Target, a ribosome hibernation promoting factor from Myxococcota: MEVSFTFRQVEPSEGVKNYAREKIAKLQKYLRAPLTADVILSVERHLQTVEVMVHGDGHRFAGTHQSEDMYASIDLVIDKIDRQIRDDKDASADRRKHSGGISQMSGKTEK

Starting antibody Fv: VH: EVTLKESGPALVKPTQTLTLTCTFSGFSLSEPGVGVGWIRQPPGKALEWLANISSDDQKSYNPSLKNRLTISKDTSKNQVVLTMTNMDPVDTATYYCARRGSLAFGVWGQGTMVTVSS VL: DIQMTQSPSSLSASVGDRVTITCLASEDIYYNLAWYQQKPGKAPKLLIYAADVLESGVPSRFSGSGSGTDYTLTISSLQPEDFATYYCQQTGRSPWTFGGGTKVEIK

Folding the sequences together gives this model.
């Protein structure tokens, strides 16, 4: 798993980086190959924006969220990406059923 | 399992100070990205947010009540305390504490009814 | 302060009905909106956060939508256990204001 960080108009924080890495690492359970992620963190006035691009298993997943709380923005963008990955796996499983292959996949989201 | 429970007096006289304690388990305020908030509900009325405290000790208050409210935490005891000064009969309500995460209150205590008698 | 105007204040519906509840914020809240369900004598229960993210364990008949100042909770097929009061809450800027609530009753 490789995660890159870009901080725009906000001081880099190891606490924020570690929090984001920890949340992104939980997405790895849905992906066979090691994922890569690009994280952009920015602040304008009091809005703290997190943008995340995740690449895994030949697909790209992306999300953005903004709020007054950087940790909350991280949580929310990762939840959006988690849902995208799970929906993608459900759609792929359904196509395999119709083509004669069957695979059951499940994931859980914790808050 | 995350749980929270409110404790404090059921009856307070006007002008007195109310102190409510939220005792919780299943999470810690030493963890980043977590907080506890207080919300009240007068009988038959809407919910009203009172205050938040985060794991990094950032605090926010309802500005209509700001000079009356104080929130603090004791991380070692898994407790958050709300103090509200100069109680009045209009402050009669059920008071809830709740775990804050993802810009919402995901787990609530059962609430405690506080009556302010005239 | 951001005012939340929730409508309707009450409604009557039958099991199986599609129900929609709206919240109007006085300014943009950037999807920072939660929906709660509350039954009499009980604490509120989180249904949806970030406008459209379903909380774990919440039935898929609940969905949220909206942007900017206009947000909607939808129950696609009302069930007997869904008769309750529903609240929205904005969390985009302190103070975290609630809507006035919508009571959903059996017709």
């Amino acid at each position: 798993m490789e995660v890159s960080f870009t901080f725009r108009q906000v001081e880099p924080s190891e606490g924020v980086k570690n929090y984001a890495r920890e949340k992104i690492a939980k997405l790895q359970k849905y992906l066979r190959a090691p994922l890569t992620a690009d994280v952009i963190l920015s602040v304008e006035r009091h809005l703290q924006t997190v943008e995340v691009m995740v690449h895994g298993d030949g697909h790209r997943f992306a999300g953005t969220h903004q709020s007054e709380d950087m940790y909350a923005s991280i949580d929310l963008v990762i939840d959006k990406i988690d849902r995208q990955i799970r929906d993608d796996k459900d759609a792929s499983a359904d196509r395999r059923k119709h083509s004669g292959g069957i695979s059951q996949m499940s994931g859980k989201t914790e808050k | 399992e995350v749980t929270l429970k409110e404790s404090g007096p059921a009856l307070v006289k006007p002008t007195q100070t109310l102190t409510l304690t939220c005792t919780f388990s299943g999470f810690s305020l030493s963890e980043p990205g977590v907080g506890v908030g207080w919300i009240r509900q007068p009988p038959g009325k809407a919910l009203e947010w009172l205050a938040n405290i985060s794991s990094d000790d950032q605090k926010s208050y309802n500005p209509s009540l700001k000079n009356r409210l104080t929130i603090s935490k004791d991380t070692s005891k898994n407790q958050v305390v709300l103090t509200m000064t100069n109680m009045d009969p209009v402050d009669t309500a059920t008071y809830y504490c709740a775990r804050r995460g993802s810009l919402a209150f995901g787990v609530w205590g059962q609430g405690t009814m506080v009556t302010v008698s005239s | 302060d951001i005012q939340m105007t929730q409508s309707p204040s009450s409604l009557s519906a039958s099991v199986g009905d599609r129900v929609t509840i709206t919240c109007l914020a006085s300014e943009d809240i950037y999807y920072n909106l939660a929906w709660y369900q509350q039954k009499p004598g009980k604490a509120p229960k989180l249904l949806i956060y970030a406008a459209d993210v379903l909380e774990s364990g919440v039935p898929s008949r609940f969905s949220g939508s909206g942007s900017g100042t206009d947000y909607t909770l939808t129950i696609s097929s009302l069930q007997p256990e869904d008769f309750a009061t529903y609240y929205c809450q904005q969390t985009g800027r302190s103070p975290w204001t609630f809507g006035g609530g919508t009571k959903v009753e059996i017709k």

The site spans a helical surface of the target, including Tyr19, Tyr71, Ala72, Leu76 and Asp79, strand residues Leu47, His65 and Gln66, and an acidic loop at Glu68 and Asp69. Antibody residues are marked HC for the heavy chain or LC for the light chain, and unmarked residues belong to the target. Numbering runs sequentially along each chain, not by an antibody scheme.

All structures and binding effects here are predicted by computation, and none is measured at the bench. Each candidate is built from and compared with the parent sequence, the best design so far.

The first candidate changes HC serine 60 to arginine and LC tyrosine 30 to lysine. HC Ser60, in CDR-H2, has no stable contact with the target, while LC Tyr30, in CDR-L1, rests against Leu47 and Gln66. The pair is predicted to weaken binding and is dropped. No reliable model of the complex emerges. Loss of the aromatic packing is a plausible cause, but the two edits cannot be separated.

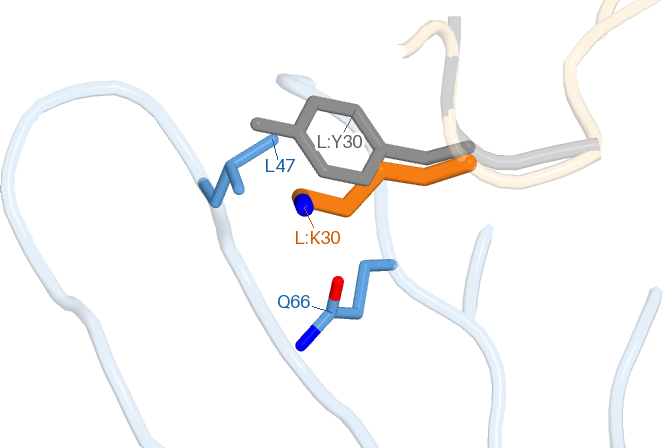
LC tyrosine 30 to lysine, with the old side chain in gray, the new one in orange, and target Leu47 and Gln66 in blue. The close-ups each come from a single predicted structure, whose polar contacts are dashed; some don't hold up in repeat predictions, and the text doesn't count them.

In CDR-H3, editing HC arginine 100 to alanine replaces a residue that forms a salt bridge with Asp69. Predicted binding weakens, and the parent sequence stands. The candidate cannot be placed on the target with confidence, but alanine has neither the reach nor the charge to pair with a carboxylate, which probably accounts for the loss.

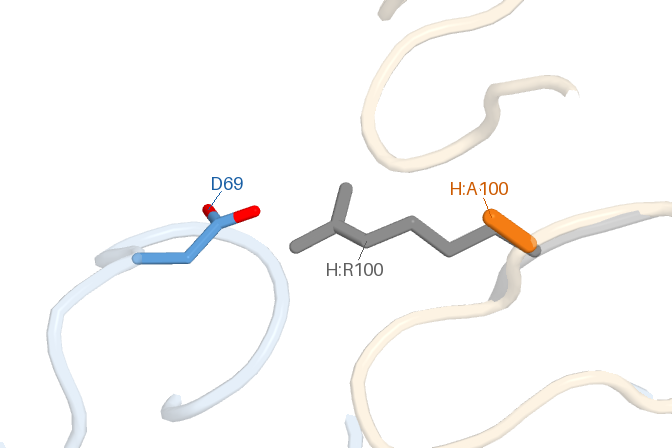
HC arginine 100 to alanine beside target Asp69, with the candidate laid onto the parent sequence's pose.

Two positions along, the edit is HC serine 102 to lysine. The serine lies against Leu76 on the helical surface. This is predicted to strengthen binding greatly, and the candidate becomes the parent sequence. The lysine runs along Asp75, Leu76 and Asp79 and forms a salt bridge with Asp79. It seems to suit this mixed patch twice over: its methylene groups cover the leucine, and its charged tip reaches an acid.

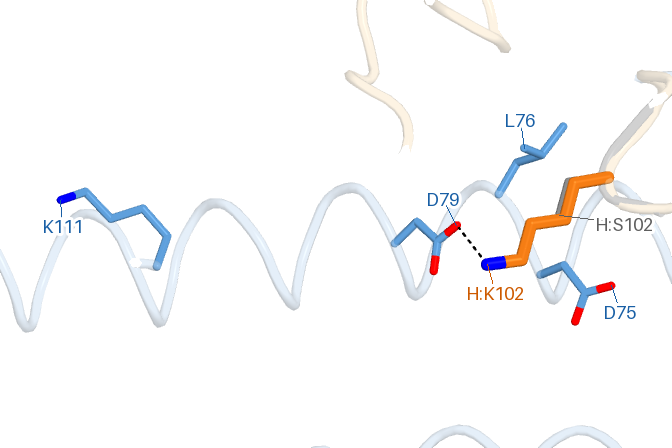
HC serine 102 to lysine, with target Asp75, Leu76, Asp79 and Lys111.

The next candidate takes HC lysine 102 to histidine, starting from those three packing contacts and the salt bridge. Binding is predicted to weaken, so lysine stays. Histidine still meets Asp75 and Leu76 but loses Asp79 altogether. Being shorter and mostly uncharged at neutral pH, it is likely a poorer partner for that acid.

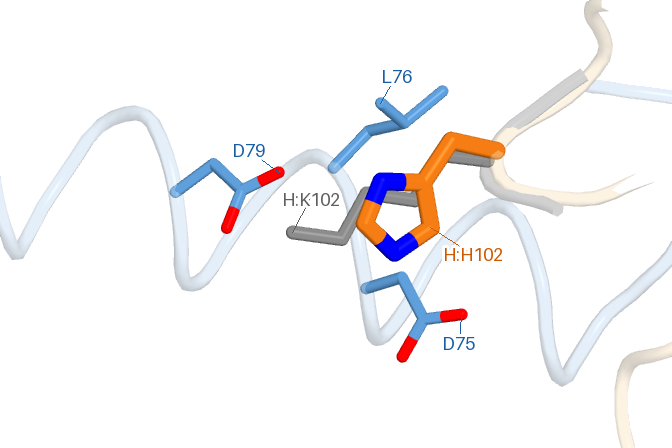
HC lysine 102 to histidine, with target Asp75, Leu76 and Asp79.

Two edits come together: LC tyrosine 49 to phenylalanine in the framework and LC valine 53 to asparagine in CDR-L2. The tyrosine contacts Leu76 and Asp79 and hydrogen bonds to the latter, while the valine has no lasting contact. The combination is predicted to strengthen binding, and both edits enter the parent sequence. LC Phe49 keeps only the Leu76 contact, LC Asn53 hydrogen bonds to Arg83, and the unedited LC Asp52 gains a salt bridge with the same arginine. These polar links may outweigh the lost bond to Asp79, though neither edit is tested alone.

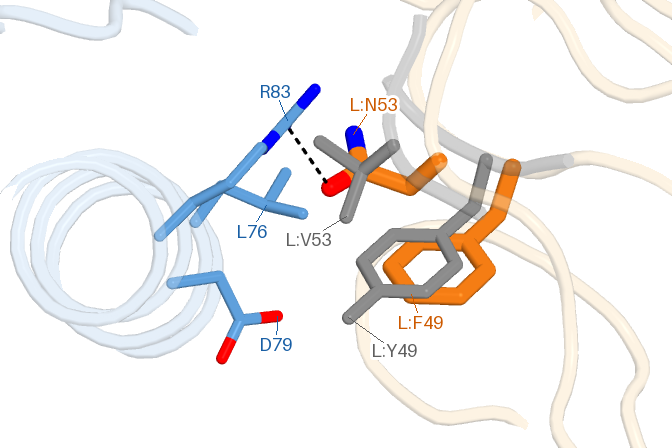
LC tyrosine 49 to phenylalanine and LC valine 53 to asparagine, with target Leu76, Asp79 and Arg83.

Also in CDR-L2, a candidate changes LC alanine 50 to leucine. The alanine sits against Leu76. The edit is predicted to weaken binding sharply and is not kept. The modelled complex is too uncertain to read contacts from. One interpretation is that the space beside Leu76 fits a methyl group, and a larger side chain pushes the surfaces apart even though it is hydrophobic.

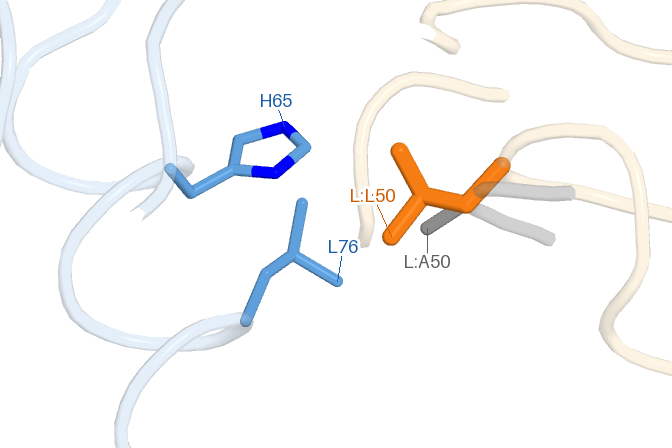
LC alanine 50 to leucine, with target His65 and Leu76.

LC tyrosine 30 to leucine is paired with LC serine 94 to threonine. The tyrosine covers Leu47 and Gln66, and the serine, in CDR-L3, makes a backbone hydrogen bond to Glu68. Together the edits weaken predicted binding, and neither is retained. LC Leu30 reaches Leu47 but not Gln66, and LC Thr94 only grazes Glu68. The smaller packing surface, the missing hydrogen bond or both could be responsible.

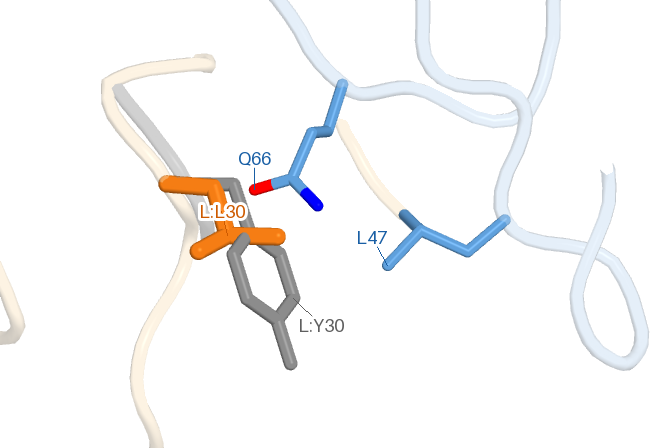
LC tyrosine 30 to leucine, with target Leu47 and Gln66.

Next is LC glycine 92 to isoleucine, at a CDR-L3 position that brushes His46 and Glu68. The prediction is weaker binding, so glycine remains. The isoleucine gains packing against Leu47, but the backbone hydrogen bond from LC Ser94 to Glu68 disappears. A branched residue in place of flexible glycine may reshape the loop, costing more than the new contact supplies.

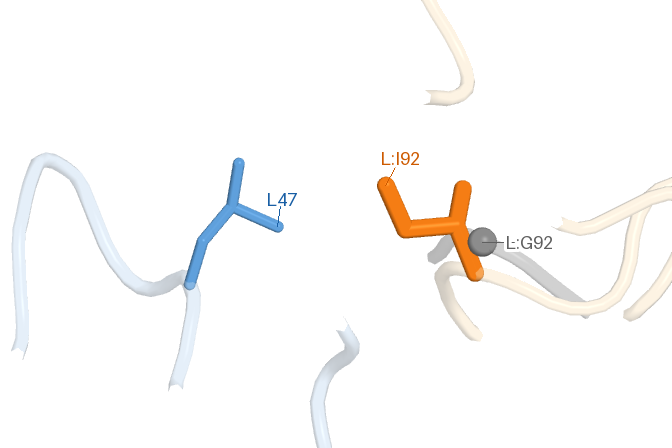
LC glycine 92 to isoleucine, with target Leu47.

Another candidate combines LC asparagine 53 to serine with LC arginine 93 to serine. In the parent sequence, the asparagine hydrogen bonds to Arg83, and the CDR-L3 arginine lies against His46 and Glu68. This pair is predicted to weaken binding and is set aside. LC Ser53 holds no consistent contact, while LC Ser93 hydrogen bonds to Glu68 and LC Gly92 gains a backbone-to-backbone bond with that residue. The new bonds apparently fail to make up for the lost Arg83 link, the lost bulk and charge at LC 93, or both.

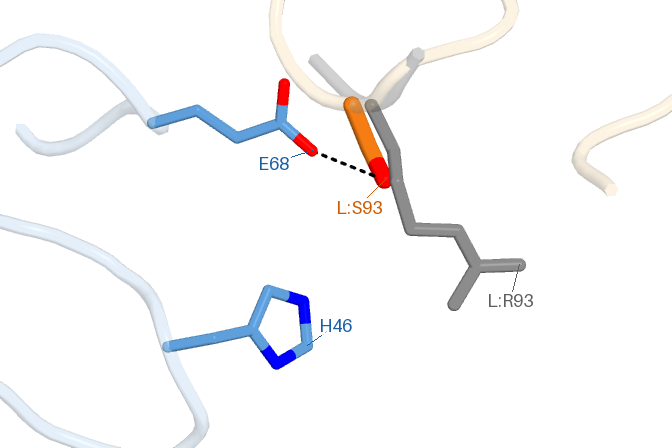
LC arginine 93 to serine, with target His46 and Glu68.

Back in CDR-H3, the edit is HC lysine 102 to leucine. Here the lysine contacts Asp75 and Leu76 and pairs with Asp79. Predicted binding weakens greatly, and the parent sequence is unchanged. There is no dependable pose to inspect. Leucine could in principle pack against Leu76, but it offers nothing to the two aspartates. As with serine and histidine, the likely shortfall is the absence of a positive charge on a long side chain.

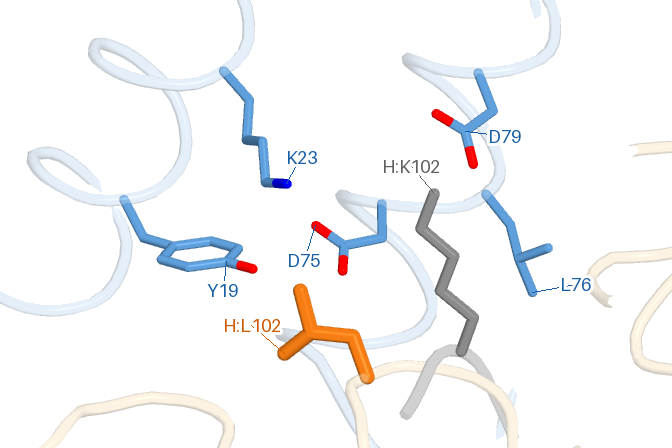
HC lysine 102 to leucine, with target Tyr19, Lys23, Asp75, Leu76 and Asp79.

In CDR-L1, LC asparagine 32 to serine alters a residue that hydrogen bonds to His65 and to the backbone of Gln66. The edit is predicted to weaken binding by a wide margin and is discarded. Serine makes only glancing contact with His65, Gln66 and Ser67, and both bonds are gone. Its hydroxyl probably falls short of partners that the longer amide can engage together.

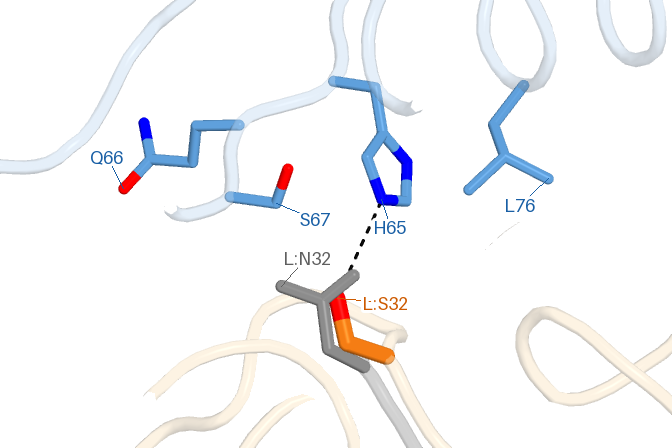
LC asparagine 32 to serine, with target His65, Gln66, Ser67 and Leu76.

The same position is then edited from LC asparagine 32 to threonine, again starting from the bonds to His65 and Gln66. Much weaker binding is predicted, and asparagine is kept. This candidate yields no trustworthy placement on the target. Threonine shares serine's short reach, so the two results suggest that polarity alone is insufficient and that the strand favors the amide's length and geometry.

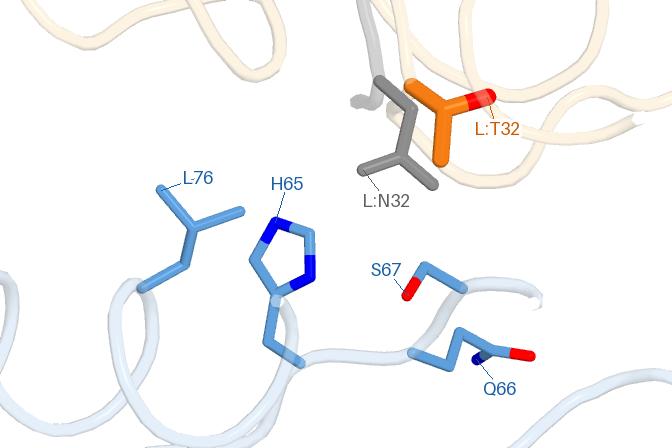
LC asparagine 32 to threonine, with target His65, Gln66, Ser67 and Leu76.

One position earlier, the edit is LC tyrosine 31 to aspartate. The tyrosine has only marginal contact with His65. This is predicted to strengthen binding, and the candidate takes over as the parent sequence. The aspartate is just as marginal against His65, so direct contacts do not explain the gain. Longer-range attraction to a basic target residue such as Lys80 is one untested possibility.

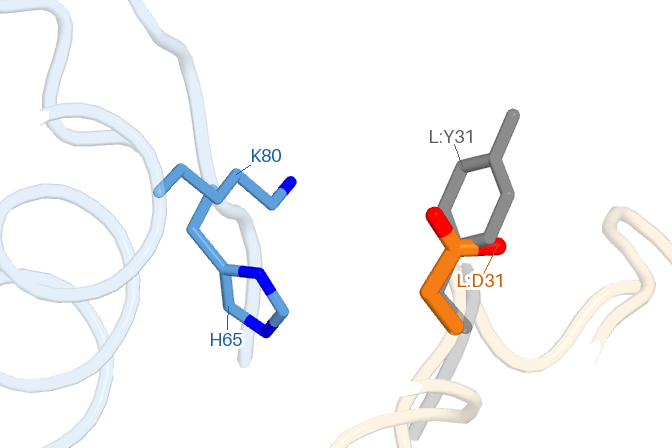
LC tyrosine 31 to aspartate, with target His65 and Lys80.

LC arginine 93 to lysine exchanges one basic residue for another where the arginine now leans on Glu68. Predicted binding is essentially unchanged, and the parent sequence keeps arginine. The lysine only skims His46 and Glu68. Since looser packing costs little, positive charge near the acidic loop may matter more here than an exact fit.

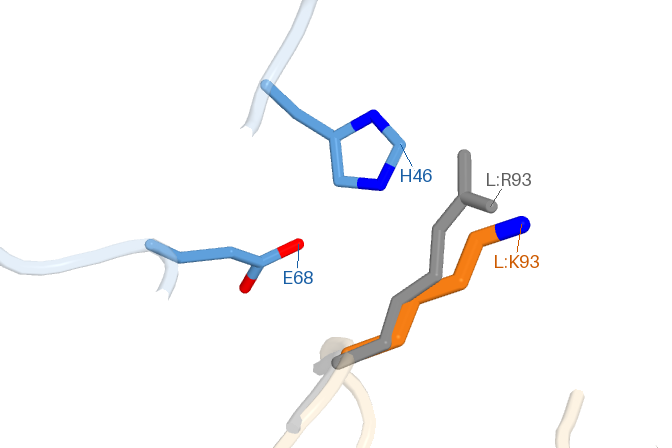
LC arginine 93 to lysine, with target His46 and Glu68.

From the same contact with Glu68, a candidate changes LC arginine 93 to tyrosine. It is predicted to weaken binding and is not carried forward. Tyrosine still lies against Glu68, and HC Leu103 gains contact with Ser67, but HC Arg100 loses its salt bridge to Asp69. Removing a charge near the acidic loop and disturbing an ion pair on the other chain could both contribute.

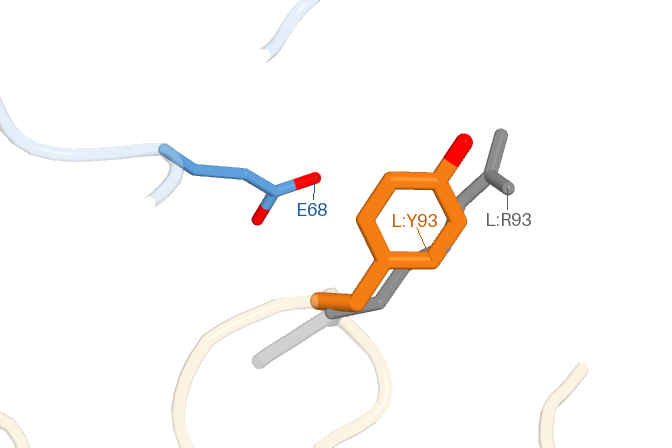
LC arginine 93 to tyrosine, with target Glu68.

At the neighboring position, LC serine 94 to histidine replaces the residue whose backbone hydrogen bonds to Glu68. Binding is predicted to stay about level, so serine remains. Histidine preserves the backbone bond and adds another hydrogen bond to Glu68. The extra bond may do little more than replace those the two groups would otherwise make with water.

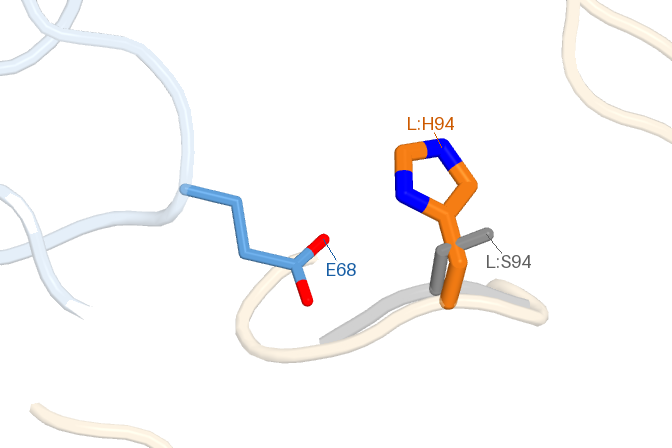
LC serine 94 to histidine, with target Glu68.

The best design overall is the parent sequence as it now stands: VH: EVTLKESGPALVKPTQTLTLTCTFSGFSLSEPGVGVGWIRQPPGKALEWLANISSDDQKSYNPSLKNRLTISKDTSKNQVVLTMTNMDPVDTATYYCARRGKLAFGVWGQGTMVTVSS VL: DIQMTQSPSSLSASVGDRVTITCLASEDIYDNLAWYQQKPGKAPKLLIFAADNLESGVPSRFSGSGSGTDYTLTISSLQPEDFATYYCQQTGRSPWTFGGGTKVEIK

It carries HC serine 102 to lysine, LC tyrosine 31 to aspartate, LC tyrosine 49 to phenylalanine and LC valine 53 to asparagine. Together these edits are predicted to strengthen binding greatly over the start, and the interface is modelled with confidence.

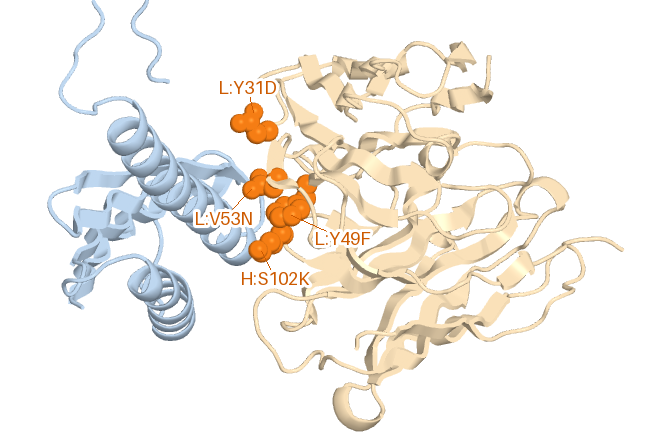
The whole final complex, with the target in pale blue, the binder in pale orange, and side chains that differ from the start as orange spheres.

Against this target, the predictions favor long, positively charged side chains facing the acids: HC Lys102 at Asp79, HC Arg100 at Asp69, and arginine or lysine at LC 93 near Glu68. Along the strands they favor the amide of LC Asn32 for His65 and Gln66, and probably an aromatic ring at LC 30, though that position is edited only in pairs. Leu76 is covered by a ring at LC 49 and a small alanine at LC 50. HC Pro32 against Tyr19 and Tyr71, and HC Leu103 against Ala72, complete the packing but are untested.

The predictions also favor glycine at LC 92 and a residue at LC 94, serine or histidine, that preserves the backbone bond to Glu68. LC Asp31 helps for reasons that remain unclear, and LC Phe49 and LC Asn53 help as a pair, although the Arg83 links are not among the final model's steady contacts. They disfavor removing the positive charges, shortening LC 32 to a hydroxyl side chain, and adding bulk at LC 50 or LC 92.